Redesigning a minibinder against an anti-sigma factor antagonist

We begin with a helical minibinder of 78 residues: SREEEERWKEYLKRIKELVEKIKELVERKGIDSEIFYDKLDAMLEIADEVIELGMKENVEKWLEFFEKMYREVKELAQ

Its target is an anti-sigma factor antagonist from an unclassified Spirochaetota bacterium, or possibly one domain of it: MEKMDNLDIVQEKKDGIHIVRLDGVLDSSTCMNFGVVFNAIAEKSELLLILDLKKLKYINSVGIGTIVSNIRKIQNADGKACFYQVSDEVKHVFDLTGLSNIFFFFDDEASAVNFLSQS

Co-folded model of the target and the binder:
């Protein structure tokens, strides 16, 4: 019997900015492994992070909680984070709770980089 | 209004009670609770922040959010 991962996580660094790209599903079954990976990233001081959600197909409440808690950790360590290419479906979940009023969303890379470069 | 203020306060009380229920469920299921508790506490802090920004109408959506989370945790295999 073969098990398949429903979430791929790609990390890269460009010009002092960390980029984390999610491909697949972020739900209760994938969330624990993602949480361990993201927690390790979020422990860095003064981290500049783009969370690329272009290929994120689905997210549930546990998944949102995991993302949000780690972004808060980054902010508390004098870092900055923003979301990149969030689908309408995912954005709607953020809108309903009011989270879109305290987080930053971009659809072009230059805008995201500019946001992270400001003091 | 006074009626709106009493309504959102009641929902906030229910949210806090639900977060405690989720913590208890996580413990009973033997899930690694330290990471999950940090997540829950962070989400509650953010909910408070959103409400303080004057978006009190979102409190019902926050209650729904935590209710969904409770069900999602309940469905996790032991």
């Amino acid at each position: 019997m073969e098990k398949m991962d429903n979430l791929d996580i790609v990390q890269e660094k460009k010009d002092g900015i960390h980029i984390v790209r999610l491909d697949g599903v972020l739900d209760s079954s994938t969330c624990m492994n993602f949480g361990v990976v993201f927690n390790a990233i979020a422990e860095k001081s003064e981290l500049l992070l783009i969370l690329d959600l272009k290929k994120l197909k689905y997210i549930n409440s546990v998944g949102i909680g995991t993302i949000v808690s780690n972004i808060r950790k980054i902010q508390n360590a004098d870092g900055k984070a923003c979301f990149y290419q969030v689908s309408d479906e995912v954005k709607h979940v953020f809108d309903l709770t009011g989270l879109s009023n305290i987080f930053f969303f971009f659809d072009d890379e230059a805008s995201a980089v500019n946001f992270l470069s400001q003091s | 209004s006074r009626e709106e203020e009493e309504r959102w306060k009641e929902y906030l009380k229910r949210i806090k009670e639900l977060v405690e229920k989720i913590k208890e469920l996580v413990e009973r299921k033997g899930i690694d609770s330290e990471i999950f508790y940090d997540k829950l506490d962070a989400m509650l802090e953010i909910a408070d922040e959103v409400i303080e920004l004057g978006m009190k109408e979102n409190v019902e959506k926050w209650l729904e959010f935590f209710e969904k989370m409770y069900r999602e945790v309940k469905e996790l295999a032991q």

Every structure and effect here is a computed prediction, and none has been confirmed by experiment.

The binder lays its second and third helices against a mostly helical face of the target. In the middle, binder Met43, Ile46, Trp62 and Phe65 cover a largely nonpolar patch that includes target Ile64, Gly65, Val68 and Leu99. At one end, binder Glu72 hydrogen bonds to the backbone of target Ser61 and Val62. Toward the other, binder Glu49 forms a salt bridge with target Arg72. All changes are made to the binder, and each variant is compared with the parent sequence, meaning the best design so far.

Is the variant with Phe65→Tyr and Leu76→Lys worse at binding than the parent sequence? Yes, it is predicted to be far worse. Phe65, in the third helix, rests against target Ser61 and Ile64, and Leu76, just beyond that helix, meets target Ser28. One change adds a hydroxyl and the other a charge. The variant cannot be placed reliably on the target, and we cannot assign the loss to either change alone.

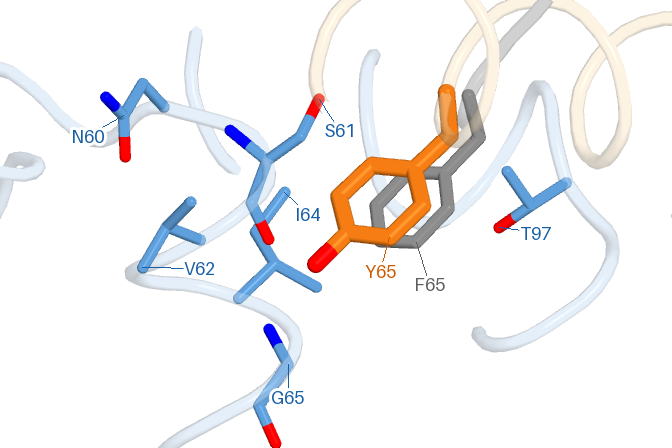
Phe65→Tyr overlaid on the parent's pose near target Ser61, Ile64 and Gly65, with the old side chain gray, the new one orange and target residues blue. The close-ups each come from a single predicted structure, whose polar contacts are dashed; the description keeps to bonds found in a majority of the models.

Does the binder do better with Phe36→Leu, Ile46→Met and Glu49→Asp? No, predicted binding is much weaker, with no dependable docking. In the parent's second helix, Phe36 touches target Val62, Ile46 lies against target Val68 and Arg72, and Glu49 pairs with that same arginine. The shorter aspartate may struggle to reach its partner, and the reshaped nonpolar side chains may fit less snugly.

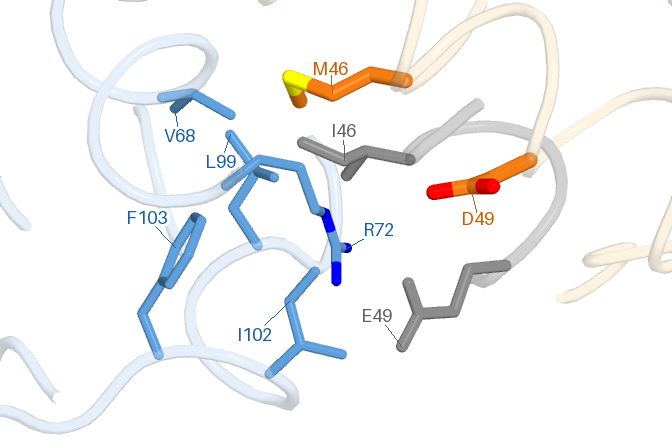
Ile46→Met and Glu49→Asp overlaid on the parent's pose, with target Val68, Arg72 and Ile102.

Do Leu53→Arg and Asn58→Lys do anything to binding at all? Yes, they are predicted to strengthen it. Leu53, late in the second helix, only grazes target Ile102, whereas arginine rests on it and hydrogen bonds to the backbone of target Asn101. In the third helix, lysine shifts the backbone hydrogen bond of position 58 from target Leu96 to Asp95, while lying along target Leu96 and Thr97. Long side chains with donor tips plausibly suit this edge's backbone carbonyls. Binder Ile46 also gains contact with target Leu99 and Phe103. Both changes are carried forward.

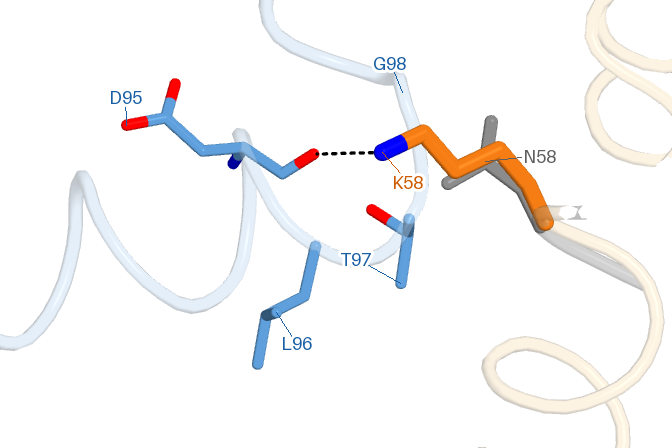
Asn58→Lys beside target Asp95, Leu96 and Thr97.

Is a variant carrying Ala42→Lys, Arg53→Glu and Lys61→Ile worse than the parent sequence? Yes, its computed binding is worse. Lys42, in the second helix, keeps target Ser69 and reaches Lys73, while Ile61, in the third, touches target Thr97 as well as Leu96. But Glu53 loses hold of target Asn101 and Ile102. Glutamate cannot donate a hydrogen bond as arginine does, which may contribute, as may the meeting of two lysines.

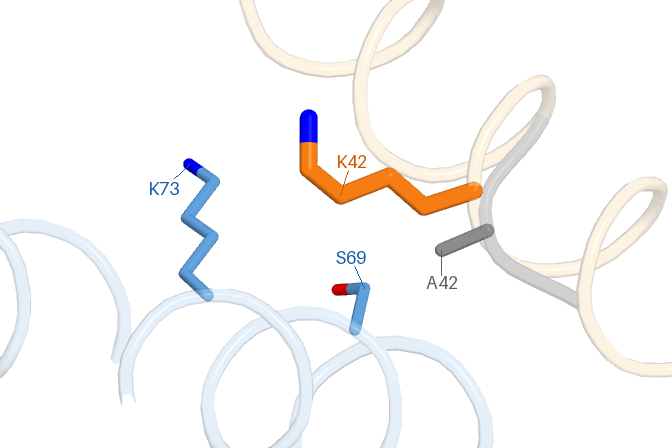
Ala42→Lys with target Ser69 and Lys73.

Does binding improve with Lys58→Tyr and Glu72→Asp? No, it is modelled as worse. Tyr58 gives up the bond to the backbone of target Asp95 for one to target Asn101, whose backbone bond with binder Arg53 disappears. Asp72, late in the third helix, still bonds to target Ser61 but loses the bonds to target Asn60 and the Val62 backbone. The shorter acid may lack reach, though either change could be responsible.

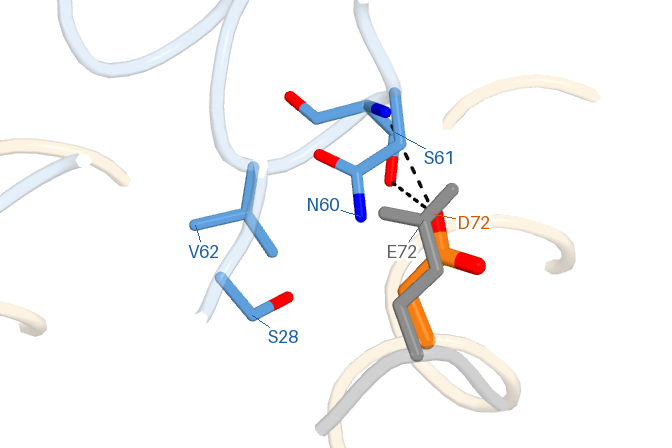
Glu72→Asp beside target Asn60, Ser61 and Val62.

Does Met43→Tyr alone make any difference? Yes, it greatly weakens predicted binding, leaving the binder's placement uncertain. Met43 extends from the second helix onto target Gly65 and Val68, in the heart of the interface. A flexible methionine can settle over the shallow surface at a glycine, where a rigid aromatic ring probably lacks room.

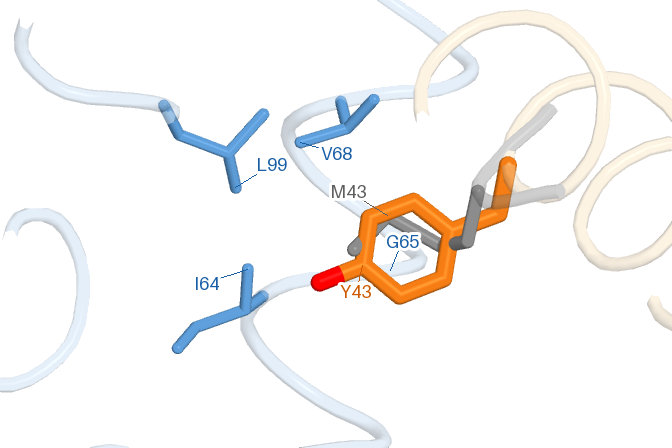
Met43→Tyr among target Ile64, Gly65, Val68 and Leu99.

Is the variant with Lys39→Arg, Lys58→Arg and Leu76→Val a poorer binder than the parent sequence? Yes, it is expected to be poorer. Arg39, in the second helix, gains a hydrogen bond to target Thr66. However, Arg58 loses target Asp95 and Leu96, keeping only Thr97, and the smaller Val76 scarcely reaches target Ser28. These losses seem to outweigh the new bond. Notice that preserving a charge need not preserve its contacts.

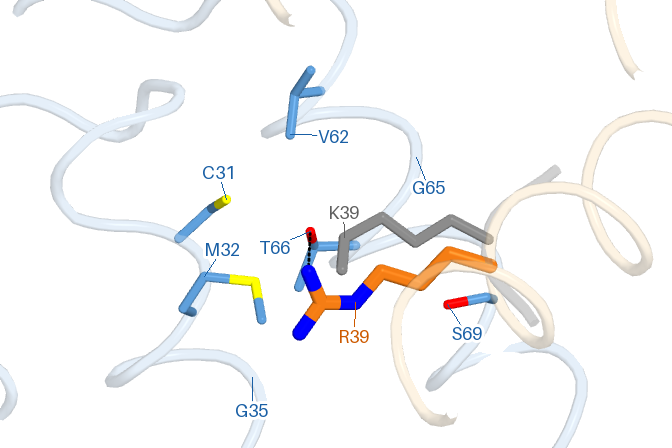
Lys39→Arg near target Gly65, Thr66 and Ser69.

Does the binder hold the target better with Trp62→His, Phe65→Tyr and Lys68→Asn, all in the third helix? Yes, better, according to the prediction. His62 keeps the hydrogen bond to the backbone of target Thr97, although its smaller ring no longer touches target Leu99. Tyr65 still lies on target Ser61 and Ile64 and adds a bond to that serine's backbone. Position 68 only brushes target Ser61, before and after.

The added bond is a tempting explanation, but no change is isolated here. Phe65→Tyr also appeared in our first variant, so that loss probably involved Leu76→Lys or the tyrosine's different surroundings. All three changes join the parent sequence.

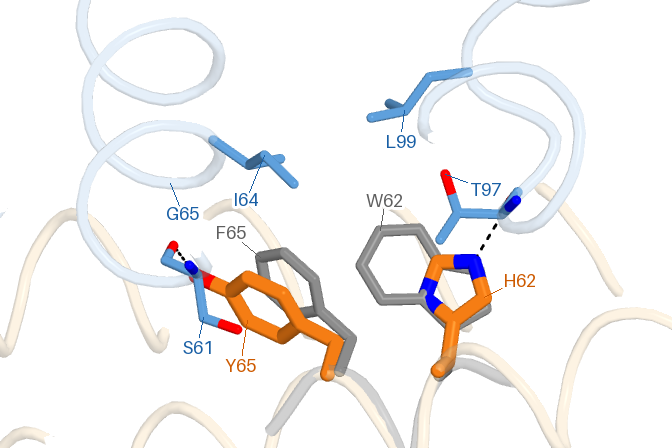
Phe65→Tyr and Trp62→His with target Ser61, Ile64, Thr97 and Leu99.

Does Lys39→Leu affect binding at all? Yes, computed binding falls sharply, and no trustworthy arrangement emerges. Lys39 stretches across target Cys31, Gly65 and Thr66. Leucine removes the charge and replaces a slender chain with a forked one. That shape may sit awkwardly here, but the contacts do not explain so large a loss.

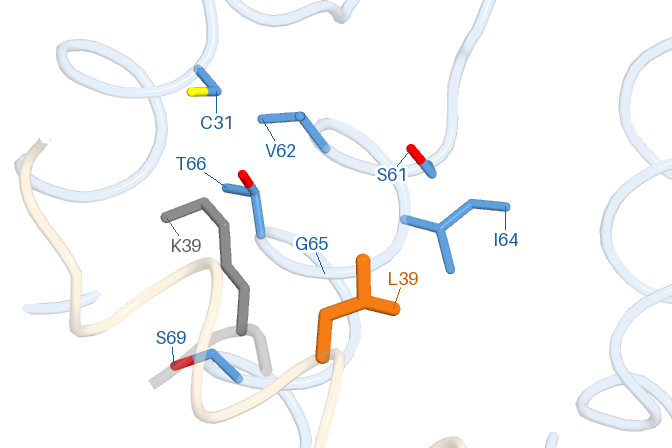
Lys39→Leu near target Cys31, Gly65 and Thr66.

Is the Arg53→His, Tyr65→Leu and Glu72→Pro variant worse than the parent sequence? Yes, it is predicted to be much worse, with no settled position on the target. In the parent, these residues hydrogen bond to target Asn101, Ser61 and Asn60, respectively. Histidine has less reach than arginine, leucine lacks both ring and hydroxyl, and proline removes the acid and tends to disrupt helices. Any of these could matter.

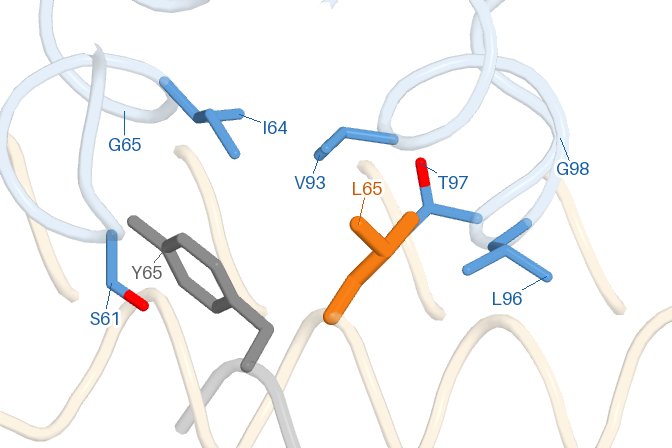
Tyr65→Leu overlaid on the parent's pose, near target Ser61, Ile64 and Gly65.

Do Ile35→Lys, Ile46→Glu and His62→Arg give better binding? No, modelled binding is far worse, and the docking is unreliable. Ile35, in the second helix, only skims target Cys31 and Met32, but Ile46 nestles among target Val68, Leu99 and Ile102. Burying a charge there is likely costly, and arginine may not reproduce the bond from His62 to target Thr97. Their effects cannot be separated.

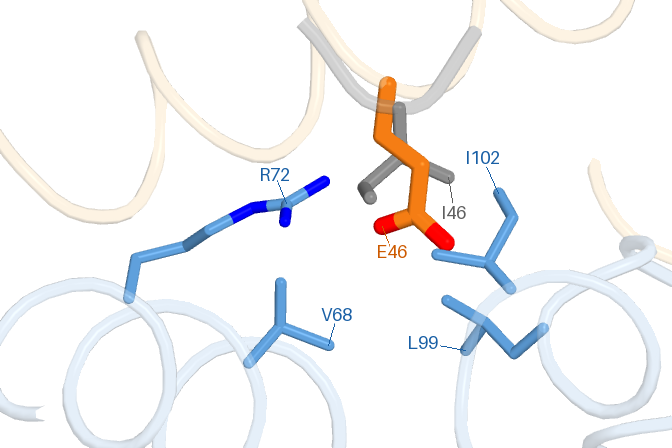
Ile46→Glu overlaid on the parent's pose, among target Val68, Arg72, Leu99 and Ile102.

Do Ile35→Leu, Glu49→Tyr and Arg53→Tyr do anything to binding? Yes, they weaken it severely in the prediction, which yields no convincing complex. Position 35 is peripheral, while Glu49 and Arg53 both lean on target Ile102 and bond to target Arg72 and Asn101, respectively. Tyrosine cannot replace the salt bridge, and two rings a helical turn apart may crowd this edge.

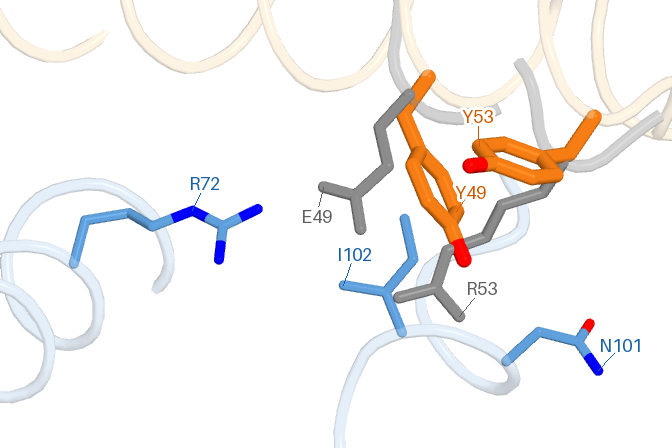
Glu49→Tyr and Arg53→Tyr overlaid on the parent's pose, with target Arg72, Asn101 and Ile102.

Is the Lys61→Tyr variant worse at binding than the parent sequence? No, it is predicted to be better. Both side chains rest on target Leu96, but a broad ring plausibly covers that leucine more fully than a thin, charged chain. Elsewhere, binder Phe36 regains target Val62, and binder Glu72 settles against target Asn60. Since this change comes alone, it earns the credit, and it is carried forward.

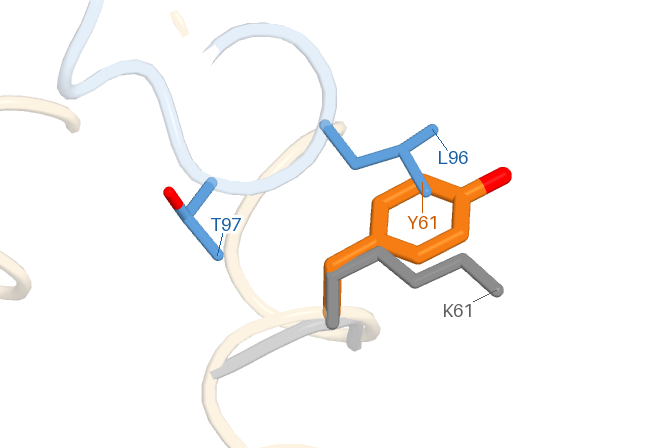
Lys61→Tyr beside target Leu96 and Thr97.

Does the binder fare better with Glu34→Lys and Lys39→Val? No, expected binding is about the same, so the parent sequence stays. Position 34, in the second helix, makes no lasting target contact with either charge. Val39 keeps target Gly65 and Thr66 but loses Cys31 and Val62, while binder Met43 picks up target Gly65. Position 39 apparently can do without a charge, suggesting that leucine's difficulty was one of shape.

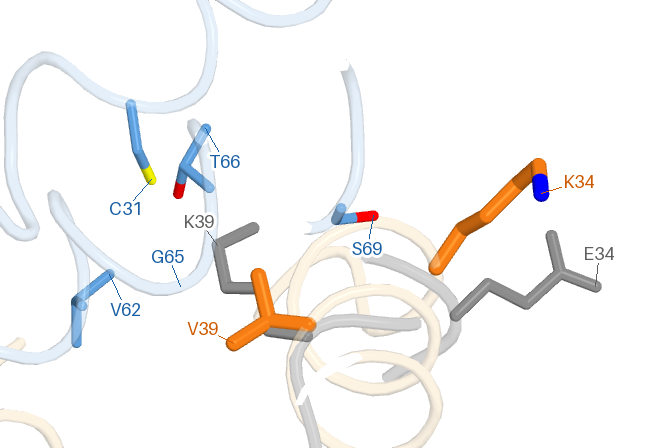
Lys39→Val and Glu34→Lys, with target Cys31, Val62, Gly65 and Thr66.

Do Phe36→Tyr, Lys39→Val and Val50→Leu alter binding at all? Not really, together they are computed to be neutral. Tyr36 stays on target Val62 and hydrogen bonds to target Ser28, while Val39 behaves as before. Leu50, in the second helix, keeps target Gly98 and reaches Ile102, but binder Arg53 loses its contact with that isoleucine. Gains and losses may cancel, and none of these changes is kept.

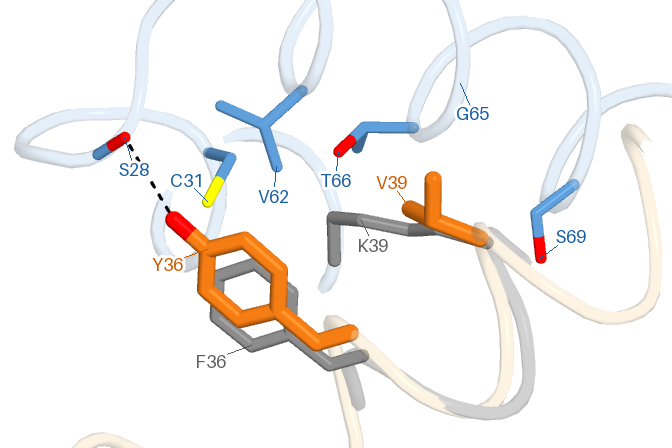
Lys39→Val and Phe36→Tyr near target Ser28, Val62, Gly65 and Thr66.

Is the Met55→Phe variant worse than the parent sequence? Yes, far worse in predicted binding. Position 55 lies in the loop between the two binding helices, and both side chains touch target Asn101, so the contacts leave the result unexplained. Perhaps the loop accommodates a flexible chain more easily than a ring.

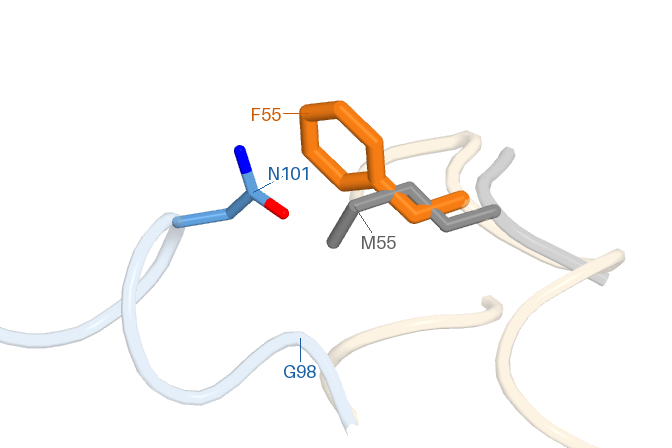
Met55→Phe with target Gly98 and Asn101.

The best design overall combines Leu53→Arg, Asn58→Lys, Lys61→Tyr, Trp62→His, Phe65→Tyr and Lys68→Asn, and is predicted to bind far better than the start: SREEEERWKEYLKRIKELVEKIKELVERKGIDSEIFYDKLDAMLEIADEVIERGMKEKVEYHLEYFENMYREVKELAQ

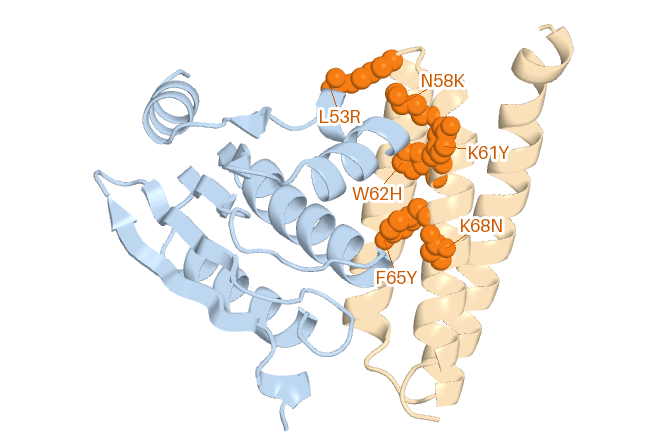
The whole final complex, with the target pale blue, the binder pale orange and side chains that differ from the start as orange spheres.

So what does this target want from a binder? The predictions favor a nonpolar, nonaromatic center on the second helix, with binder Met43 and Ile46 covering target Ile64, Val68, Leu99 and Ile102. On the third helix they favor a ring at position 61 over target Leu96, the only gain traced to a single change.

Around that center, they favor side chains that reach the target's backbone: binder Arg53 to target Asn101, Lys58 to Asp95, His62 to Thr97, Tyr65 to Ser61 and Gly65, and Glu72 to Ser61 and Val62. They also favor keeping binder Glu49 opposite target Arg72 and binder Leu76 against target Ser28. These preferences come from grouped changes and are less certain.

Binder position 39 appears to accept lysine or valine. The clearest things to avoid are leucine there, tyrosine at 43 and phenylalanine at 55, each enough for a large predicted loss. More tentatively, the predictions argue against a charge at 46, shorter acids at 49 and 72, and giving up the arginine at 53.